User: The target is a LytTR family transcriptional regulator from Bacteroidota.

Target sequence: MLADILYIVGLKDYVVIHTQQQKLITAMNLKTIHQKIDLDTFLRVSKSYIVNTNPITSFDNHTVYINENNIPMGEVYRNDFIAKYSDGILNL

Starting nanobody, numbered sequentially: QVQLQESGGGLVQPGGSLTLSCAASGYISSIYGMGWFRQAPGKENEGVAAINSISGSITYADSVKGRFTISRDNAKDTVYLRMNSLKPEDTAIYYCASVGSDDSGRLVWQYWGQGTQVTVSS

Structure prediction before any mutation:
């Protein structure tokens, strides 16, 4: 289930999908899986990481926190992440 | 710490217009969004309009779309709610609110104004 996904890590030809219960490995790149999911709740935060914003605990300038998982956030992705994550709280 | 001050409420006839203002002061750079909520007698607080302080994206409640417009000034410390085609069901105390980050880093509607009364009555 997409709702169980915490974050996704991109490797050369594979992604590792981290869920609440297990890791799933599939043969595609990070761009392709992001397009296939096609949900506003999944945001790219670096060259190597996509996060599900629903389970986010907090963030700082360099890191997105999903419970005990520390997801690095790249400088060029930071402003877009903050703007889009902020839109979630403003959805009346 | 952020302080919010509303103004512009009052008594107006159905079909009339009002513009509310909300001035923010204090740590304005920590504001991620601003918006308007309202509470009618005997009802729960409901969101009316909001603006993202970073992207400028705007959201409205369905009940006010096409009638209300939120905007902000260039200094980004004041937001406005222009209310047109007012109906008796728009009668409420209107609160300005701002989004900040709480102690655990979550974005929440953290700061609230005192409220301004809007009454739509014949």
């Amino acid at each position: 289930m997409l709702a169980d996904i915490l974050y996704i890590v991109g490797l050369k030809d594979y992604v590792v999908i981290h869920t609440q219960q297990q890791k799933l490995i599939t043969a595609m790149n990070l761009k392709t899986i992001h397009q296939k999911i096609d949900l506003d709740t999944f945001l790219r935060v670096s060259k190597s990481y996509i996060v599900n914003t629903n389970p986010i605990t907090s963030f700082d300038n360099h890191t997105v926190y999903i419970n005990e998982n520390n997801i690095p956030m790249g400088e060029v992705y930071r402003n877009d992440f903050i703007a889009k994550y902020s839109d979630g709280i403003l959805n009346l | 710490q952020v302080q919010l001050q509303e103004s512009g409420g009052g008594l107006v006839q159905p079909g009339g217009s009002l513009t509310l203002s909300c001035a923010a002061s204090g740590y304005i750079s920590s504001i991620y969004g601003m918006g308007w909520f309202r509470q009618a007698p005997g009802k729960e607080n409901e969101g009316v309009a909001a603006i993202n302080s970073i992207s400028g994206s705007i959201t409205y409640a369905d009940s006010v779309k096409g009638r209300f417009t939120i905007s902000r000034d260039n200094a980004k410390d004041t937001v406005y709610l222009r209310m047109n085609s007012l109906k008796p069901e728009d009668t409420a105390i209107y609160y300005c609110a701002s989004v900040g980050s709480d102690d655990s880093g979550r974005l929440v509607w953290q700061y609230w104004g005192q409220g301004t009364q809007v009454t739509v009555s014949s």

Model: None of these binders has been made or tested, so every structure and binding effect here is a prediction.

User: The first swap is R106N, in the binder's CDR3. The starting design has no reliable docked pose, so Arg106 has no known partner. What's the predicted effect on binding?

Model: Negative. The variant also lacks a reliable pose, so contacts can't explain the drop. The starting design remains the incumbent.

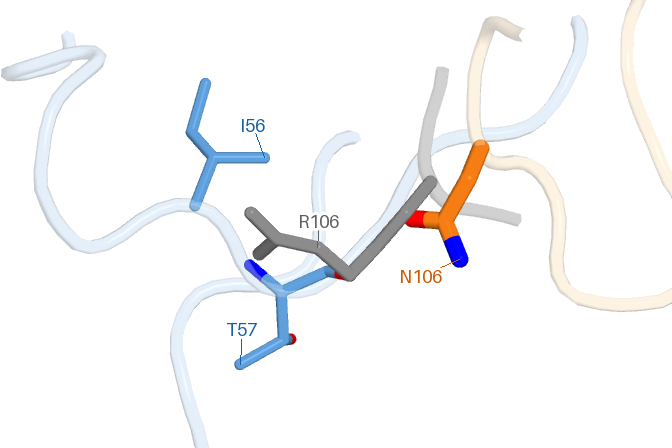
R106N near the target's Ile56 and Thr57, with the old side chain gray, the new one orange and target residues blue. The close-ups each come from a single predicted structure, whose polar contacts are dashed; the text goes by what most predictions agree on, which may be fewer bonds.

User: Val108, also in CDR3, has no assignable contacts either. Is the binder with V108F predicted to be weaker or stronger?

Model: Neither. The larger, aromatic side chain leaves the docking uncertain, and the swap is dropped.

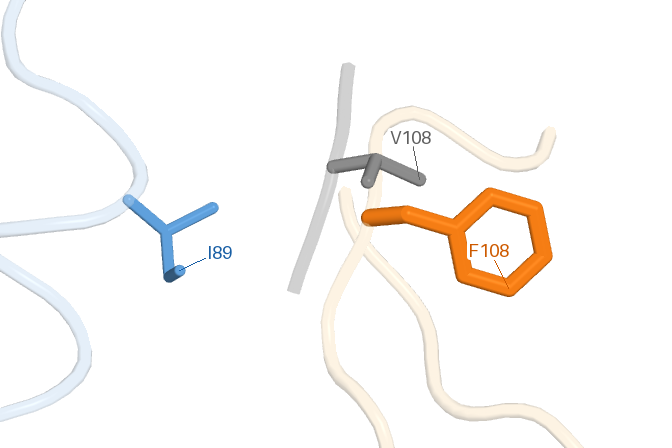
V108F and the target's Ile89.

User: Is V108A, at that same position, expected to bind the target worse?

Model: No, far better. The binder now settles into a defined pose, with Ala108 just grazing the target's Ile89. So small a contact hardly accounts for the gain. More likely, a small side chain lets CDR3 sit against the target's helix in a way that valine and phenylalanine hinder. V108A becomes the incumbent.

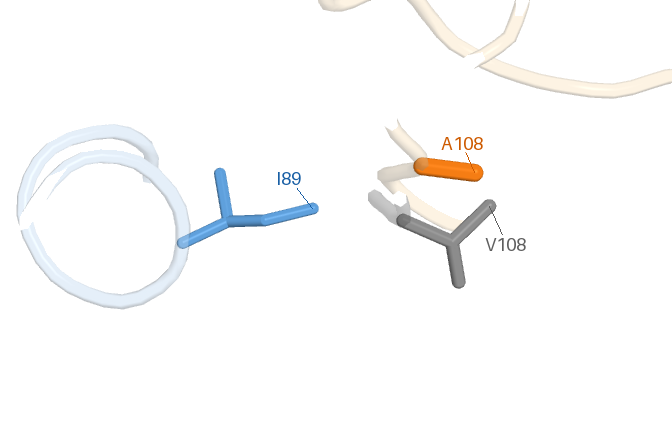
V108A and the target's Ile89.

User: In that pose, the binder's Tyr32 in CDR1 rests on the target's Ile82, Ala50 in CDR2 lies against Leu90 and Leu92, and Arg106 hydrogen-bonds to the Thr57 backbone. Is Y32H/A50R/R106N computed to be favourable?

Model: No, strongly unfavourable, and the defined pose is lost. A long, charged arginine seems a poor match for two leucines, but three simultaneous swaps leave the blame unassigned. None is kept.

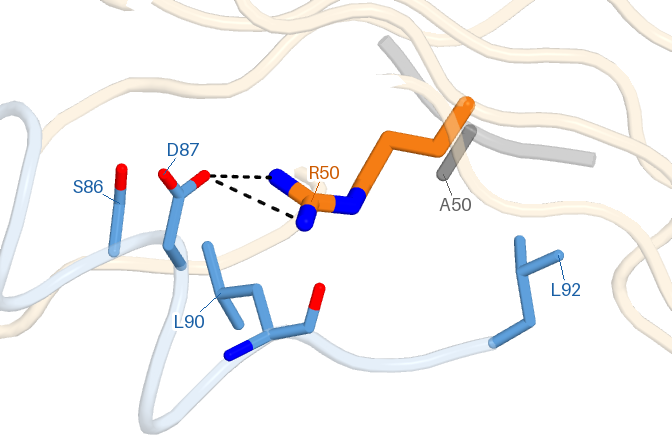
A50R with the target's Ser86, Asp87, Leu90 and Leu92.

User: The binder's Thr59, in CDR2, sits against the target's Asn91 and Leu92. Do the predictions make T59H worth pursuing?

Model: Yes, it is predicted to bind better. His59 hydrogen-bonds to the target's Asp87 and lies against Asp87, Leu90 and Asn91. The Leu92 contact goes, as does a backbone hydrogen bond from the binder's Ser104 to the target's Ser58. A ring that both reaches the carboxylate and covers a leucine probably outweighs those losses. The incumbent is now V108A/T59H.

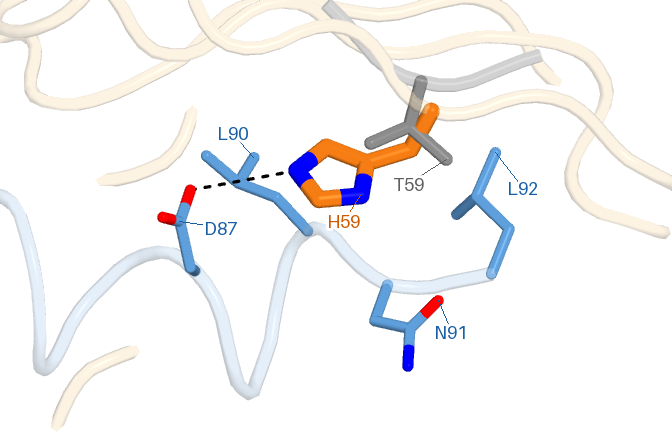
T59H with the target's Asp87, Leu90, Asn91 and Leu92.

User: Gln110, in the binder's CDR3, makes no lasting contact with the target. What's the computed effect of Q110K?

Model: Negative. Lys110 makes no lasting contact either, so the interface offers no explanation. The incumbent keeps its glutamine.

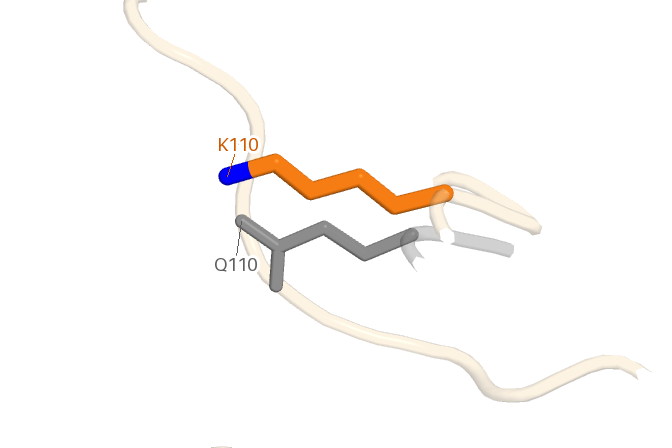
Q110K, with no target residue close enough to draw.

User: The binder's Tyr32 rests on the target's Ile82, while in CDR2, Ile51 brushes Leu90 and Ile54 lies against Ile82 and Ala83. Is Y32R/I51L/I54F modelled as weaker or stronger?

Model: Much weaker, with no dependable pose left. Placing a charge beside the greasy Ile82 and enlarging another of its partners may both disturb the fit, though no single swap can be blamed. All three are discarded.

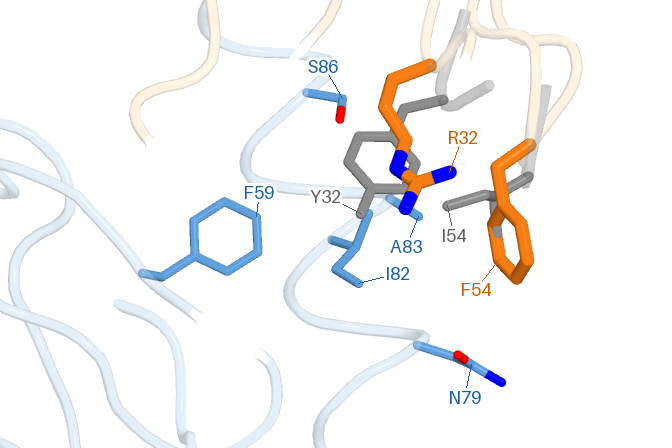
I54F and Y32R with the target's Phe59, Asn79, Ile82, Ala83 and Ser86.

User: In the incumbent, Arg106 hydrogen-bonds to the backbone of the target's Thr57. Is R106N alone expected to bind worse in this background?

Model: Yes, worse. Asn106 only skims the target's Thr57 and Ser58, and the hydrogen bond is gone. As the loop sits in this variant, the shorter side chain apparently fails to replace arginine's hold on the strand. The incumbent stands.

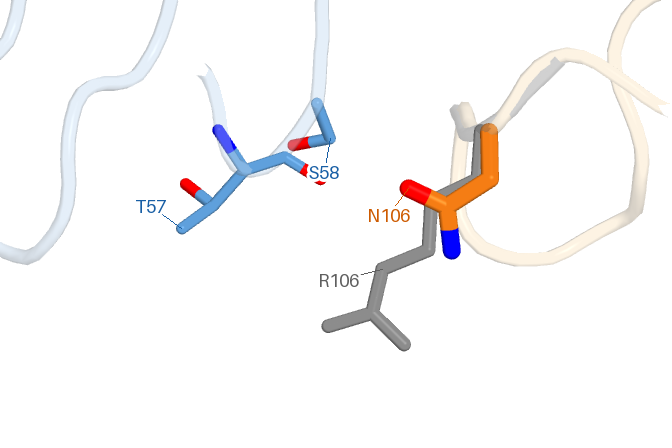
R106N with the target's Thr57 and Ser58.

User: The binder's Ser57, in CDR2, makes only slight contact with the target's Asp87. Is S57R predicted to be favourable?

Model: Neutral, neither favourable nor harmful. Arginine could pair with the aspartate, but here it merely brushes it, which may be why nothing is gained. The swap isn't adopted.

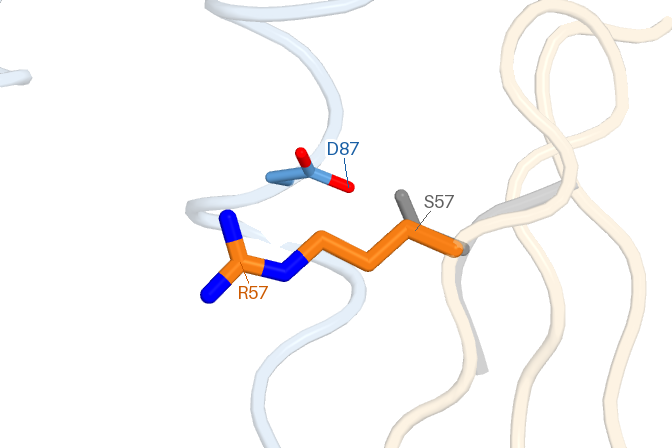
S57R and the target's Asp87.

User: Met34, in the binder's CDR1, has no consistent target contact. Is M34V worth pursuing?

Model: Not for binding, which is predicted to be about unchanged. Val34 also stays off the target. This position usually faces a nanobody's core, where another hydrophobic residue may serve equally well. Met34 stays.

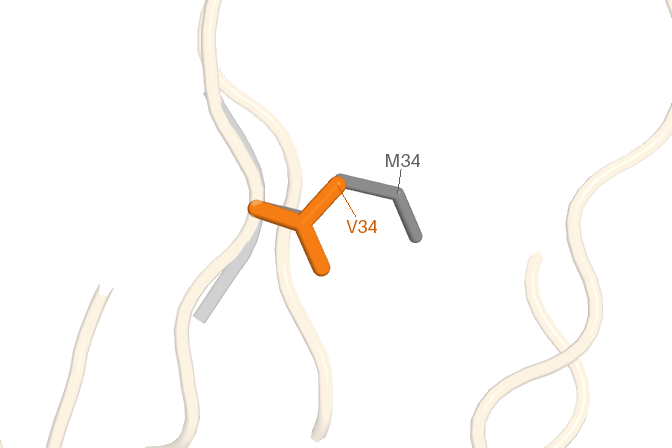
M34V, with no target residue near enough to show.

User: The binder's Leu107, in CDR3, nestles among the target's Phe59, Tyr85, Ser86 and Ile89. What's the predicted effect of L107F?

Model: Strongly negative. Phe107 still meets Phe59, Tyr85 and Ser86, but trades Ile89 for Ile82. The binder's Gly105 also loses its backbone-to-backbone hydrogen bond with the target's Phe59. The rigid ring probably fits this hollow between strand and helix poorly and displaces the loop. Leu107 is retained.

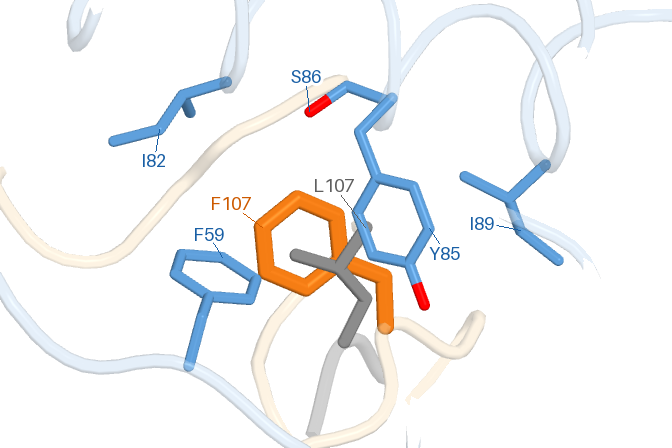
L107F with the target's Phe59, Ile82, Tyr85, Ser86 and Ile89.

User: The binder's Gly33, in CDR1, lightly touches the target's Leu90. Is G33L computed to be weaker or stronger?

Model: Far weaker, and the docking becomes uncertain. There may be no room for a bulky side chain so near the helix, or the loop may need glycine's flexibility. Gly33 stays.

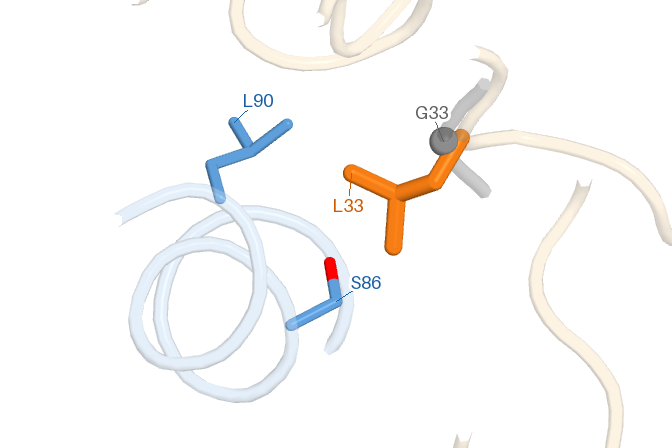
G33L with the target's Ser86 and Leu90.

User: The binder's Ala50 meets the target's Leu90 and Leu92. His59 hydrogen-bonds to Asp87 and touches Leu90 and Asn91, and Leu107 sits among Phe59, Tyr85, Ser86 and Ile89. Is A50S/H59N/L107M expected to bind worse?

Model: Yes, worse. Ser50 keeps both leucine contacts and adds a hydrogen bond to the Leu90 backbone, Met107 keeps the same neighbours, and the binder's Asn52 gains a hydrogen bond to Ser86. Asn59, however, retains only Asn91. Losing Asp87 and Leu90 there is a plausible cause, though this variant doesn't isolate it. The incumbent holds.

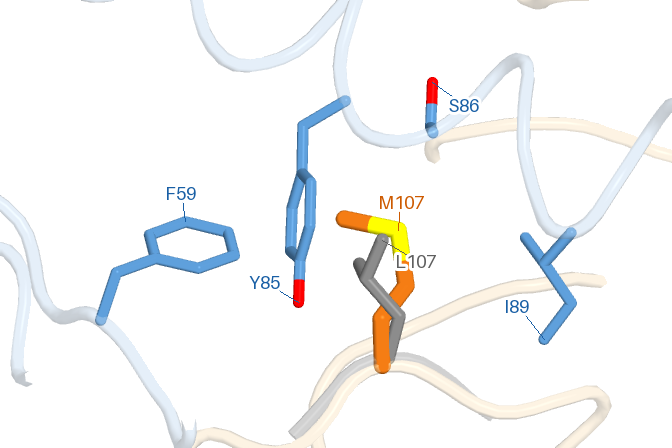
L107M with the target's Phe59, Tyr85, Ser86 and Ile89.

User: The binder's Tyr32 rests on the target's Ile82. Is Y32L favourable in the predictions?

Model: No, unfavourable. Leu32 still meets Ile82, so the contacts don't explain the loss. Tyrosine's broad ring may cover that surface better or help shape CDR1, and it stays.

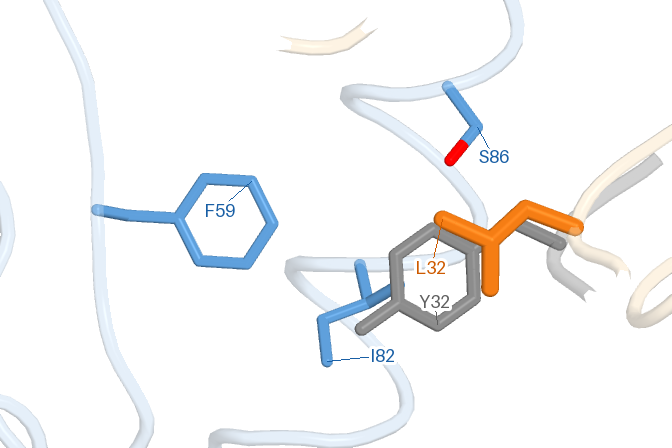
Y32L with the target's Phe59, Ile82 and Ser86.

User: The binder's Ile51 only grazes the target's Leu90. Is I51Y worth pursuing?

Model: No, it is predicted to bind much worse. Tyr51 still grazes Leu90, and the binder's Asn52 gains a hydrogen bond to Ser86. But His59 no longer lies against Asp87, and both Gly105 and Arg106 lose their hydrogen bonds to the target's strand. Position 51 typically points into the nanobody, so a large ring may distort CDR2 and shift the whole pose. Ile51 is kept.

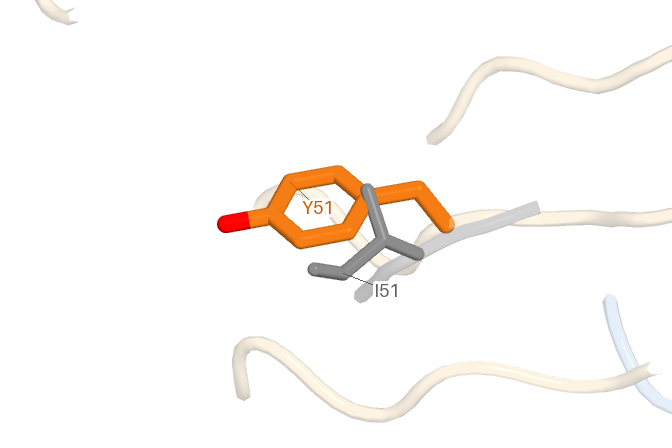
I51Y, with no target residue close enough to draw.

User: The binder's Ser57 brushes the target's Asp87, Arg106 hydrogen-bonds to the Thr57 backbone, and Gln110 has no lasting contact. What's the predicted effect of S57R/R106N/Q110K?

Model: Positive, although individually S57R is neutral and the other two are harmful. Arg57 now forms a salt bridge with the target's Asp87. Asn106 hydrogen-bonds to the backbones of Ile56 and Thr57 and to Tyr85, while fitting against Thr57, Ser58 and Tyr85. Lys110 still has no steady partner. Together the swaps may seat the loops slightly differently, allowing contacts that the single variants miss, so the credit belongs to the combination. It becomes the incumbent.

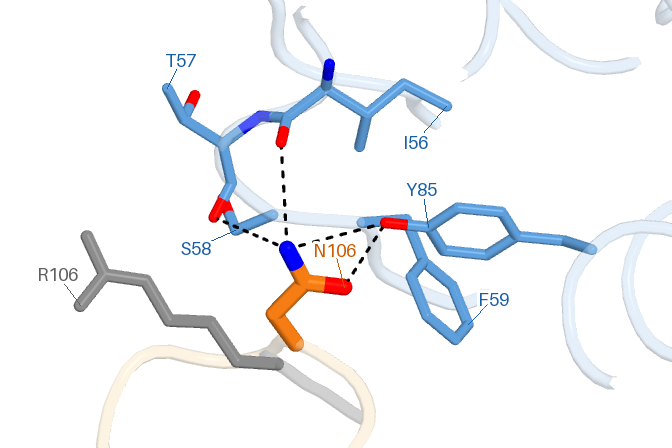
R106N with the target's Ile56, Thr57, Ser58, Phe59 and Tyr85.

User: Which design is best overall?

Model: S57R/T59H/R106N/V108A/Q110K, which has a confidently modelled interface and is predicted to bind far better than the starting design.

Its sequence is: QVQLQESGGGLVQPGGSLTLSCAASGYISSIYGMGWFRQAPGKENEGVAAINSISGRIHYADSVKGRFTISRDNAKDTVYLRMNSLKPEDTAIYYCASVGSDDSGNLAWKYWGQGTQVTVSS

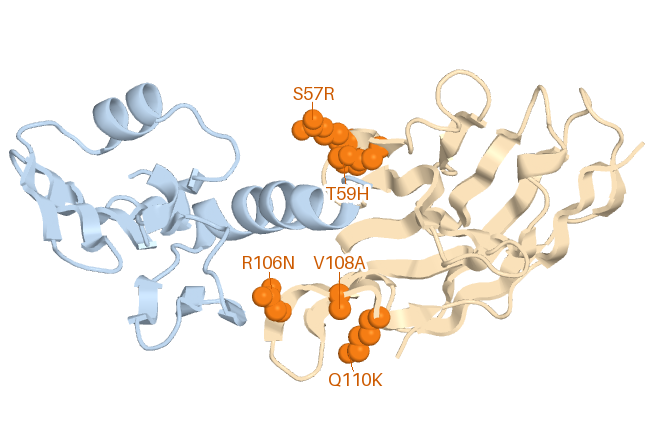
The final complex, with the target pale blue, the binder pale orange and side chains that differ from the start as orange spheres.

User: So what does this target want from a binder?

Model: The predictions favour close hydrophobic cover along the target's helical stretch from Ile82 to Leu90. The binder's Tyr32 and Ile54 cover Ile82, Ala50 meets Leu90 and Leu92, and Leu107 sits between Phe59, Tyr85 and Ile89. Val99 also meets Ile89, and Trp109 lies against Ile89 and Leu90 while hydrogen-bonding to the Ile89 backbone, though neither position is varied here.

Polar contacts complete the modelled interface. The target's Asp87 takes hydrogen bonds from the binder's Asn52 and His59 and a salt bridge from Arg57. Along the target's strand, the binder's Gly105 pairs with the Phe59 backbone and Asn106 bonds to the backbone at Ile56 and Thr57. Asparagine is favoured there only alongside Arg57 and Lys110, and otherwise arginine does better.

Above all, the predictions favour a small residue at binder position 108, along with glycine at 33, tyrosine over leucine at 32 and histidine at 59. They disfavour large rings at 51 and 107, and the combinations that put arginine beside the hydrophobic patch at 32 or 50.